# Design review: a minibinder for a Brevibacillus laterosporus phage protein

The target was a phage protein from Brevibacillus laterosporus, possibly a single domain of it.

Target sequence: MAKYRKKPVVIEAEQLTVEMCQKNAGFANPFKVGHKILYIYYYTDCAVIGTLEGEIKAEIGDWIITGIKGEKYPCKPDIFEATYEVVE

Starting binder sequence: GPPLPKPTEVNATPEQKAKTRRKLAEMYGEELADEVMAEVDKGMPMYINPEVKDEDGNNVIVPMPKPQ

Co-folded model of the target and the binder:
């Protein structure tokens, strides 16, 4: 069986804060994945992230990661800190 | 925390749609604004946001996919 190593990628991420929820609440927050337009909706203390497979709730403290195709998904803070590092 | 707001679907007037498009264009650029408004023209609902007011004092009306 052949072994493979995943190519490294640089992603963008922003930690969900109450301030971010307040700033973005009530606006349409579109983003594109290929030709599809998906949305993130901010509530007072969480966000609901549109994906090609449905909606995922992000909680305060979660990281919202933007992947290389533009997709957005949440990551718990302990997992994010264990698996990602800042890039200079 | 508090329960999620209950959005109220509205039949946006042409003037309300134009205002929403201008806001989207300011925030995300003209191309994405046009694409979002094309989805509205195809049937994506628009909702009144009870928590946000525009510069005229009116509640903002936003496009949003139907809840699942």
């Amino acid at each position: 069986m052949a072994k493979y190593r995943k190519k490294p990628v640089v992603i963008e991420a922003e930690q969900l804060t109450v301030e971010m929820c307040q700033k973005n609440a009530g606006f349409a927050n579109p983003f594109k994945v290929g030709h599809k337009i998906l949305y993130i909706y901010y509530y007072t203390d969480c966000a609901v992230i549109g994906t090609l497979e449905g909606e995922i709730k992000a909680e305060i403290g979660d990281w919202i990661i933007t992947g290389i195709k533009g997709e957005k998904y949440p990551c718990k803070p302990d997992i994010f800190e264990a698996t990602y590092e800042v890039v200079e | 925390g508090p329960p999620l707001p209950k959005p109220t679907e509205v039949n946006a007037t042409p003037e309300q749609k134009a205002k929403t498009r201008r806001k989207l264009a300011e925030m995300y650029g003209e191309e994405l604004a046009d694409e979002v408004m094309a989805e509205v023209d195809k049937g994506m609902p628009m909702y009144i946001n009870p928590e946000v007011k525009d510069e005229d004092g009116n509640n903002v009306i936003v496009p949003m996919p139907k809840p699942q």

All structures and binding effects described here were computed, not measured.

## 1. Valine in place of Tyr28

With valine in place of Tyr28 in helix 1, the binder likely ranked above the starting design. The tyrosine had hydrogen-bonded to the target's Asn29 and Ala28 backbone and lain against Asn29 and Pro30. Valine kept only the Pro30 contact, while the target's Ala28 exchanged the binder's Pro63 for Met64 as a partner. A compact nonpolar group may have suited the proline ring well enough to outweigh the lost bonds. This variant became the parent.

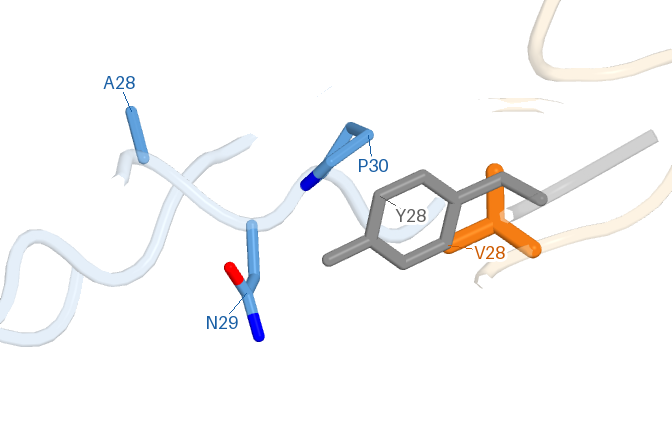
Valine in place of binder Tyr28 near target Ala28, Asn29 and Pro30, with the old side chain gray, the new one orange and target residues blue. In every panel, a dashed line is a polar contact in that particular model; the description keeps to bonds found in a majority of the models.

## 2. Alanine in place of Glu35, isoleucine in place of Asn49

The variant with alanine in place of Glu35 and isoleucine in place of Asn49 lost much of its predicted affinity. Glu35, in helix 2, had formed a salt bridge with the target's Lys32, and Asn49, in a loop, had grazed the target's Tyr41. The variant could not be placed reliably on the target. Losing the charge pair was a plausible cause, but the two mutations could not be separated, and both were dropped.

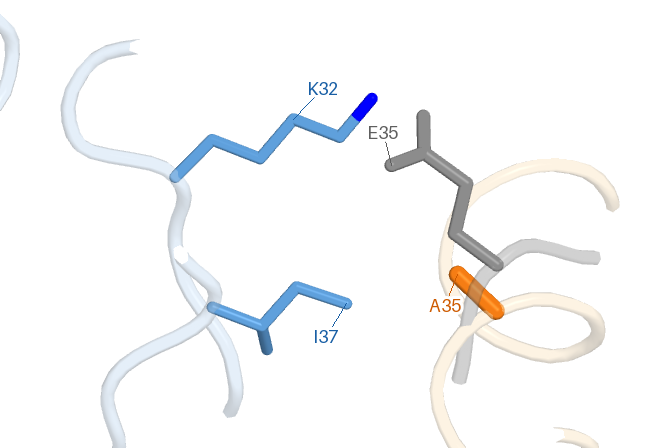
Alanine in place of binder Glu35, near target Lys32 and Ile37.

## 3. Glutamine in place of Leu32

When glutamine was introduced in place of Leu32, predicted binding was greatly weakened. This helix 2 leucine had nestled against the target's Pro30, Lys32 and Ile37. No dependable complex emerged with glutamine, perhaps because a polar amide was a poor match for that largely hydrocarbon surface. The parent stayed.

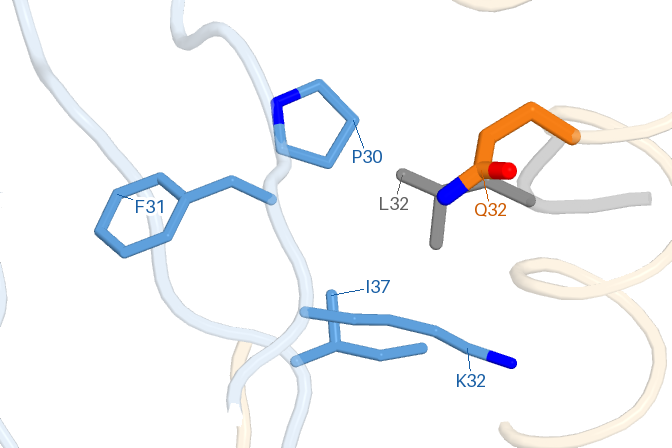
Glutamine in place of binder Leu32, near target Pro30, Phe31, Lys32 and Ile37.

## 4. Lysine in place of Glu35

With lysine in place of Glu35, the binder likely ranked below the parent. The mutation replaced the salt-bridge partner of the target's Lys32 with a like charge. The binding mode became uncertain, so repulsion was only an inference, though it agreed with step 2 in favoring the acid. Glu35 was kept.

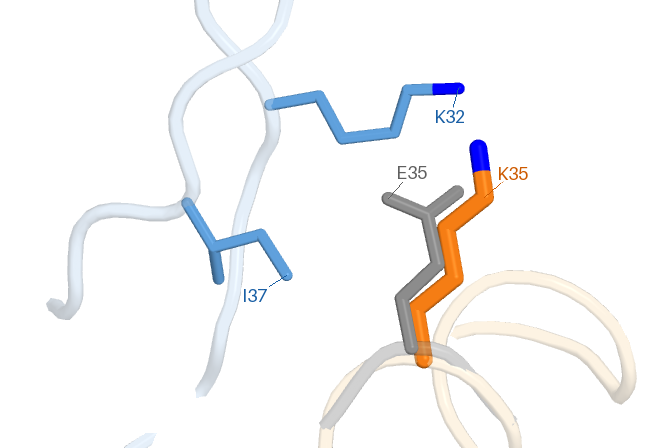
Lysine in place of binder Glu35, near target Lys32 and Ile37.

## 5. Glutamate in place of Leu32

The variant with glutamate in place of Leu32 suffered a large drop in predicted affinity and was discarded. An acid might have paired with the target's Lys32, but the modelling gave no trustworthy arrangement. As with glutamine, the likely cost was leucine's nonpolar cover over the target's Pro30 and Ile37.

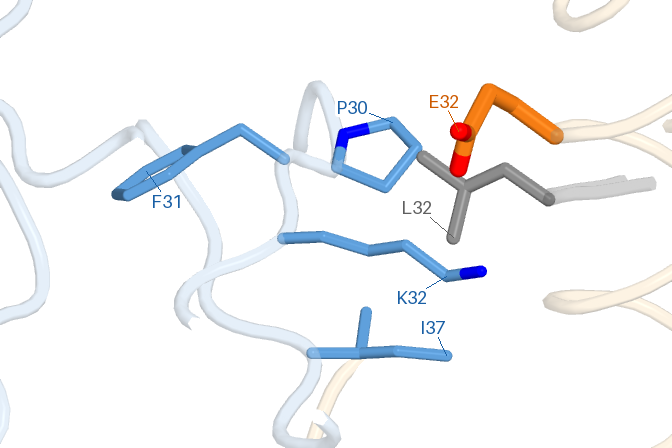
Glutamate in place of binder Leu32, near target Pro30, Phe31, Lys32 and Ile37.

## 6. Phenylalanine in place of Met64

When phenylalanine was introduced in place of Met64, computed binding was weakened. The loop methionine had touched the target's Ala28 and Tyr41. The variant's position was unresolved, but a rigid ring may have fitted poorly where a flexible chain had lain. The parent was unchanged.

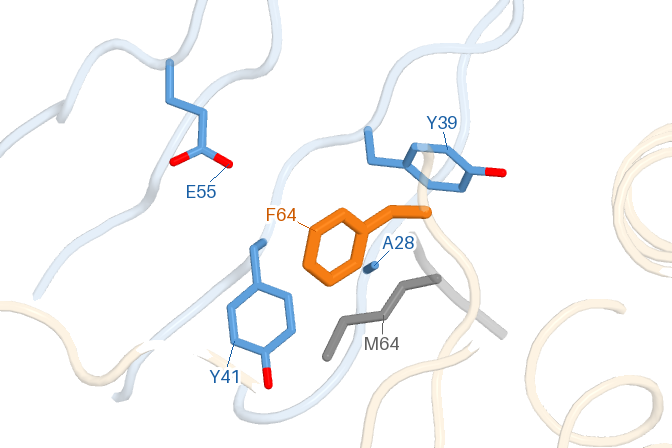
Phenylalanine in place of binder Met64, near target Ala28, Tyr39, Tyr41 and Glu55.

## 7. Arginine in place of Pro65

With arginine in place of Pro65, the binder was predicted to rank below the parent, which was retained. The loop proline had rested on the target's Tyr39, whereas the arginine variant had no well-defined placement. Proline both stiffens a backbone and sits well against aromatic rings, and either property could have been missed.

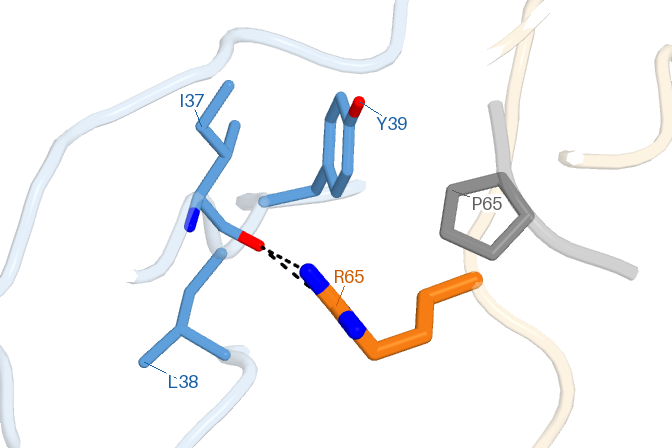
Arginine in place of binder Pro65, near target Ile37, Leu38 and Tyr39.

## 8. Valine in place of Met64

The variant with valine in place of Met64 lost predicted affinity and was set aside. Its docking was too uncertain to show whether contact with the target's Ala28 and Tyr41 survived. Since a larger and a smaller hydrophobic residue had both fared worse, methionine's unbranched, adaptable shape probably mattered.

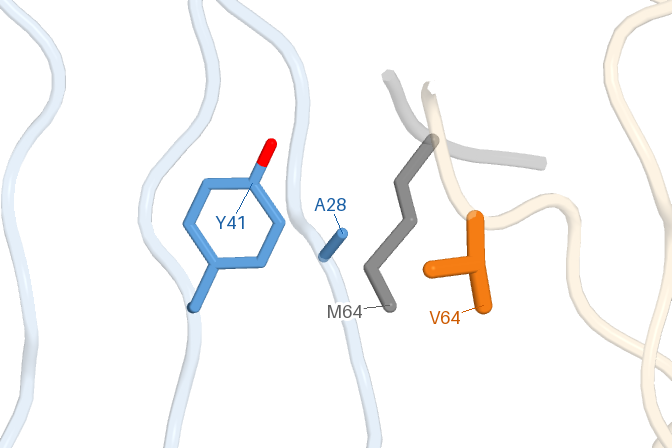
Valine in place of binder Met64, near target Ala28 and Tyr41.

## 9. Phenylalanine in place of Met44

When phenylalanine was introduced in place of Met44, modelled binding was left essentially unchanged. Either side chain at this loop position leaned on the target's Tyr39, although the binder's Met64 lost touch with target Ala28. The site apparently accepted both nonpolar shapes, and the mutation was not carried forward.

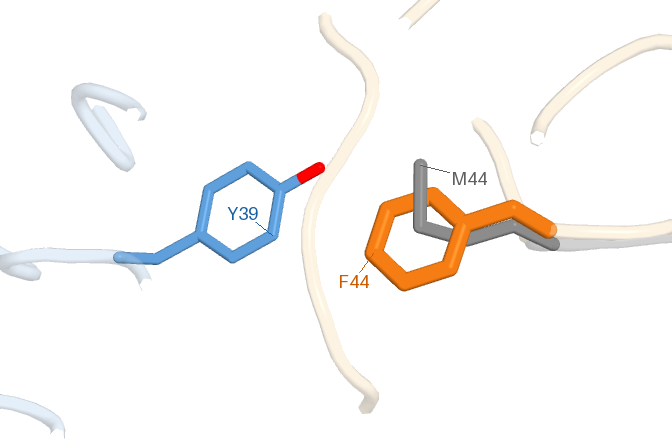
Phenylalanine in place of binder Met44, near target Tyr39.

## 10. Isoleucine in place of Glu39

With isoleucine in place of Glu39 in helix 2, the binder likely ranked below the parent. Glutamate had only brushed the target's Ile37, and isoleucine brushed both Ile37 and Tyr39. These marginal contacts did not explain the decline. Glu39 stayed.

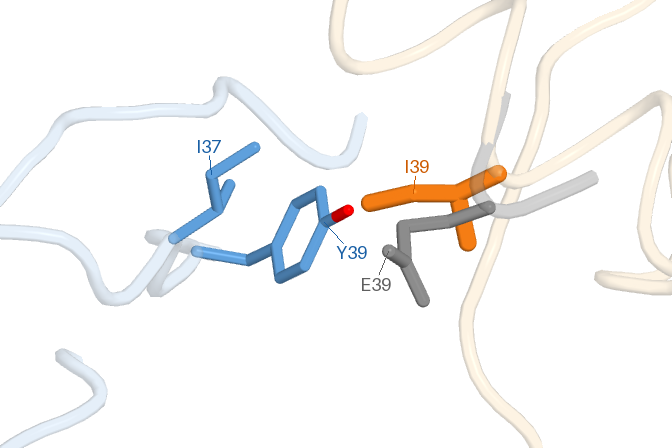
Isoleucine in place of binder Glu39, near target Ile37 and Tyr39.

## 11. Glutamate in place of Val62

The variant with glutamate in place of Val62 was predicted to lose affinity. The loop valine had lain against the target's Phe27, and no convincing complex was found once it was replaced. Burying a charge beside that aromatic ring would probably have been costly. The parent stood.

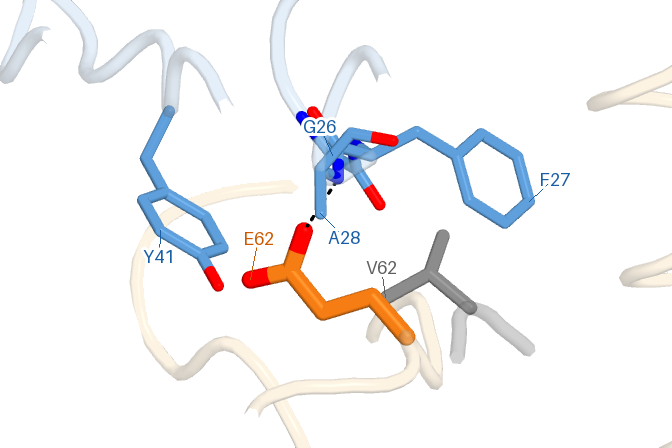
Glutamate in place of binder Val62, near target Gly26, Phe27, Ala28 and Tyr41.

## 12. Serine in place of Pro2

When serine was introduced in place of Pro2, predicted binding was weakened. Near the binder's N-terminus, proline had made a backbone hydrogen bond to the target's Thr44, while serine held no lasting contact. Proline's rigidity may have kept this loop in position. The mutation was rejected.

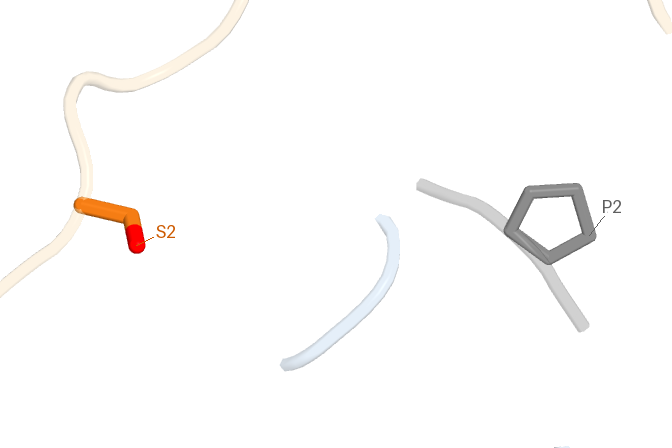
Serine in place of binder Pro2, with the old binder laid onto the new pose and no target residue close enough to draw.

## 13. Phenylalanine in place of Val62

With phenylalanine in place of Val62, the binder likely ranked far above the parent. Where valine had reached only the target's Phe27, the ring spanned Gly26, Phe27, Ala28 and Tyr41. The binder's Leu24 also gained contact with target Phe27, and its Asn49 formed a hydrogen bond to target Tyr41. The small glycine and alanine presumably left room for a large nonpolar group between the target's aromatics, a reading consistent with glutamate's poor showing. This variant became the parent.

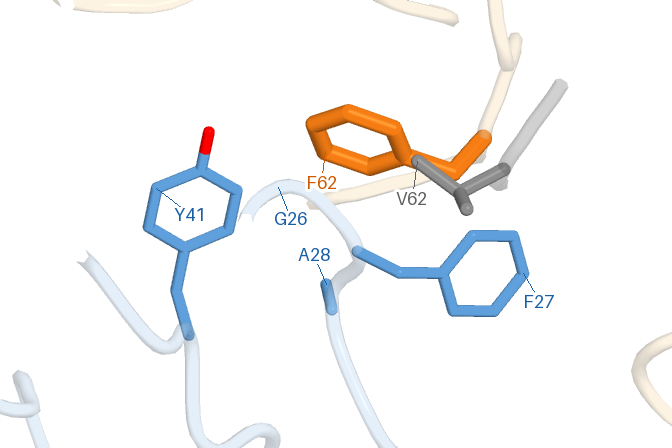
Phenylalanine in place of binder Val62, near target Gly26, Phe27, Ala28 and Tyr41.

## 14. Lysine in place of Met27, isoleucine in place of Val60

The variant with lysine in place of Met27 and isoleucine in place of Val60 gained predicted affinity. In helix 1, methionine had contacted the target's Phe27 and Asn29. Lysine kept Phe27, gave up Asn29 and hydrogen-bonded to the target's Asn24, as suits a hydrocarbon stem with a polar tip. At loop position 60, isoleucine met target Phe27 as valine had. Either mutation could have supplied the gain, and both passed into the new parent.

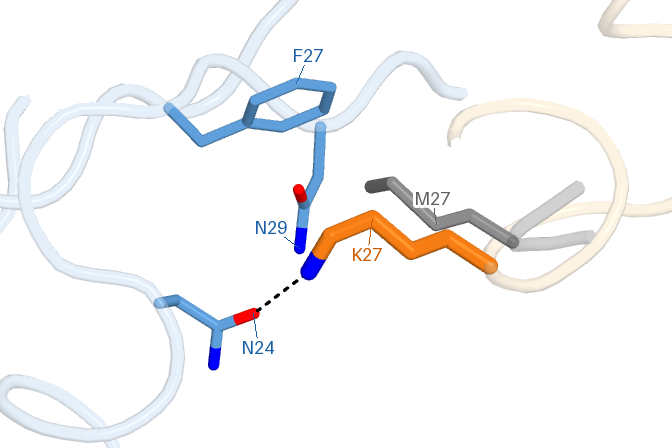
Lysine in place of binder Met27, near target Asn24, Phe27 and Asn29.

## 15. Methionine in place of Ile61

When methionine was introduced in place of Ile61, computed binding stayed about the same. Both loop side chains merely skimmed the target's Phe27, suggesting that the position contributed little directly. The parent kept Ile61.

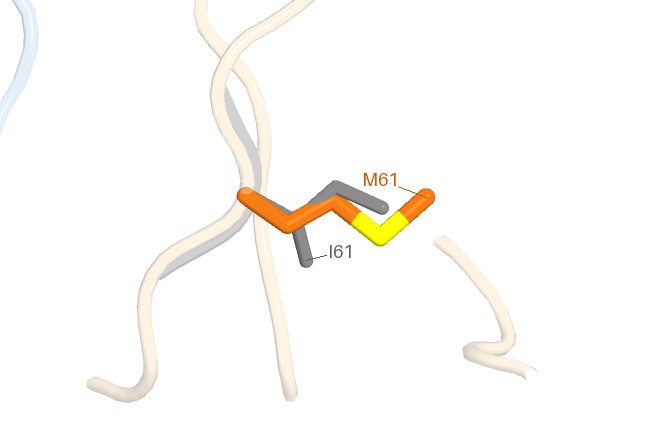
Methionine in place of binder Ile61, with no target residue close enough to draw.

## 16. Alanine in place of Pro65

With alanine in place of Pro65, the binder likely ranked below the parent and was not adopted. Alanine still touched the target's Tyr39, and the binder's Met64 now reached it too, so the contacts alone did not account for the loss. Together with arginine's result, this hinted that proline's ring or backbone restraint mattered.

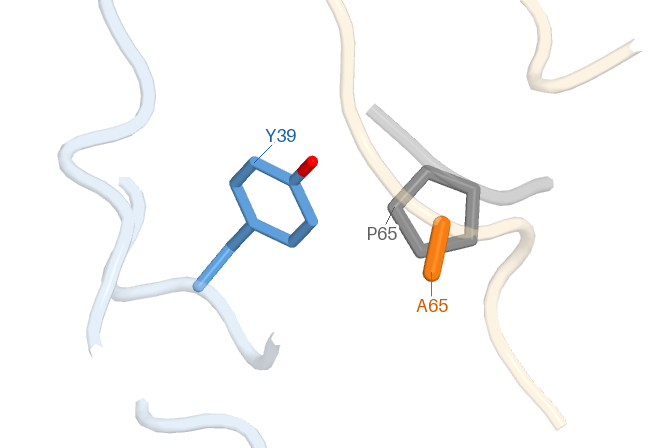
Alanine in place of binder Pro65, near target Tyr39.

## The final design

The best design came from step 14 and carried Lys27, Val28, Ile60 and Phe62. Its predicted binding was far better than that of the start, and its interface was modelled with confidence.

Final binder sequence: GPPLPKPTEVNATPEQKAKTRRKLAEKVGEELADEVMAEVDKGMPMYINPEVKDEDGNNIIFPMPKPQ

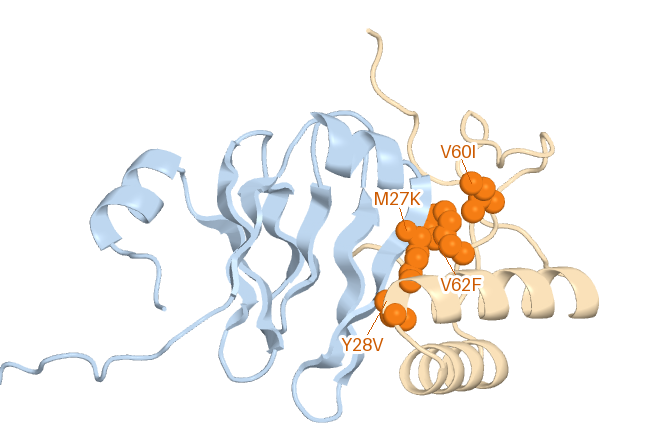
The final complex, with the target pale blue, the binder pale orange and side chains that differ from the start as orange spheres.

## What the target wants from a binder

The predictions favored nonpolar coverage of the target's strand residues, especially Phe27, Pro30 and Tyr41. The clearest gain came from an aromatic ring at binder position 62, spanning target Gly26 to Ala28 and Tyr41. Binder Lys23, Leu24, Lys27 and Ile60 also surrounded target Phe27. Target Pro30 was well served by aliphatic side chains at binder positions 28, 32 and 36.

Along the binder's loops, the predictions favored flexible methionine at 64 and proline at 2 and 65, while 44 and 61 each tolerated another hydrophobic residue. Among polar contacts, they supported an acid at binder 35 facing target Lys32. The bonds from binder Lys27 to target Asn24 and from binder Asn49 to target Tyr41 accompanied gains but were never tested alone.

The changes to avoid on the binder, by these predictions, were a polar or charged residue at 32, an acid at 62, a positive charge at 35, a ring or short branched chain at 64, isoleucine at 39, and replacement of Pro2 or Pro65.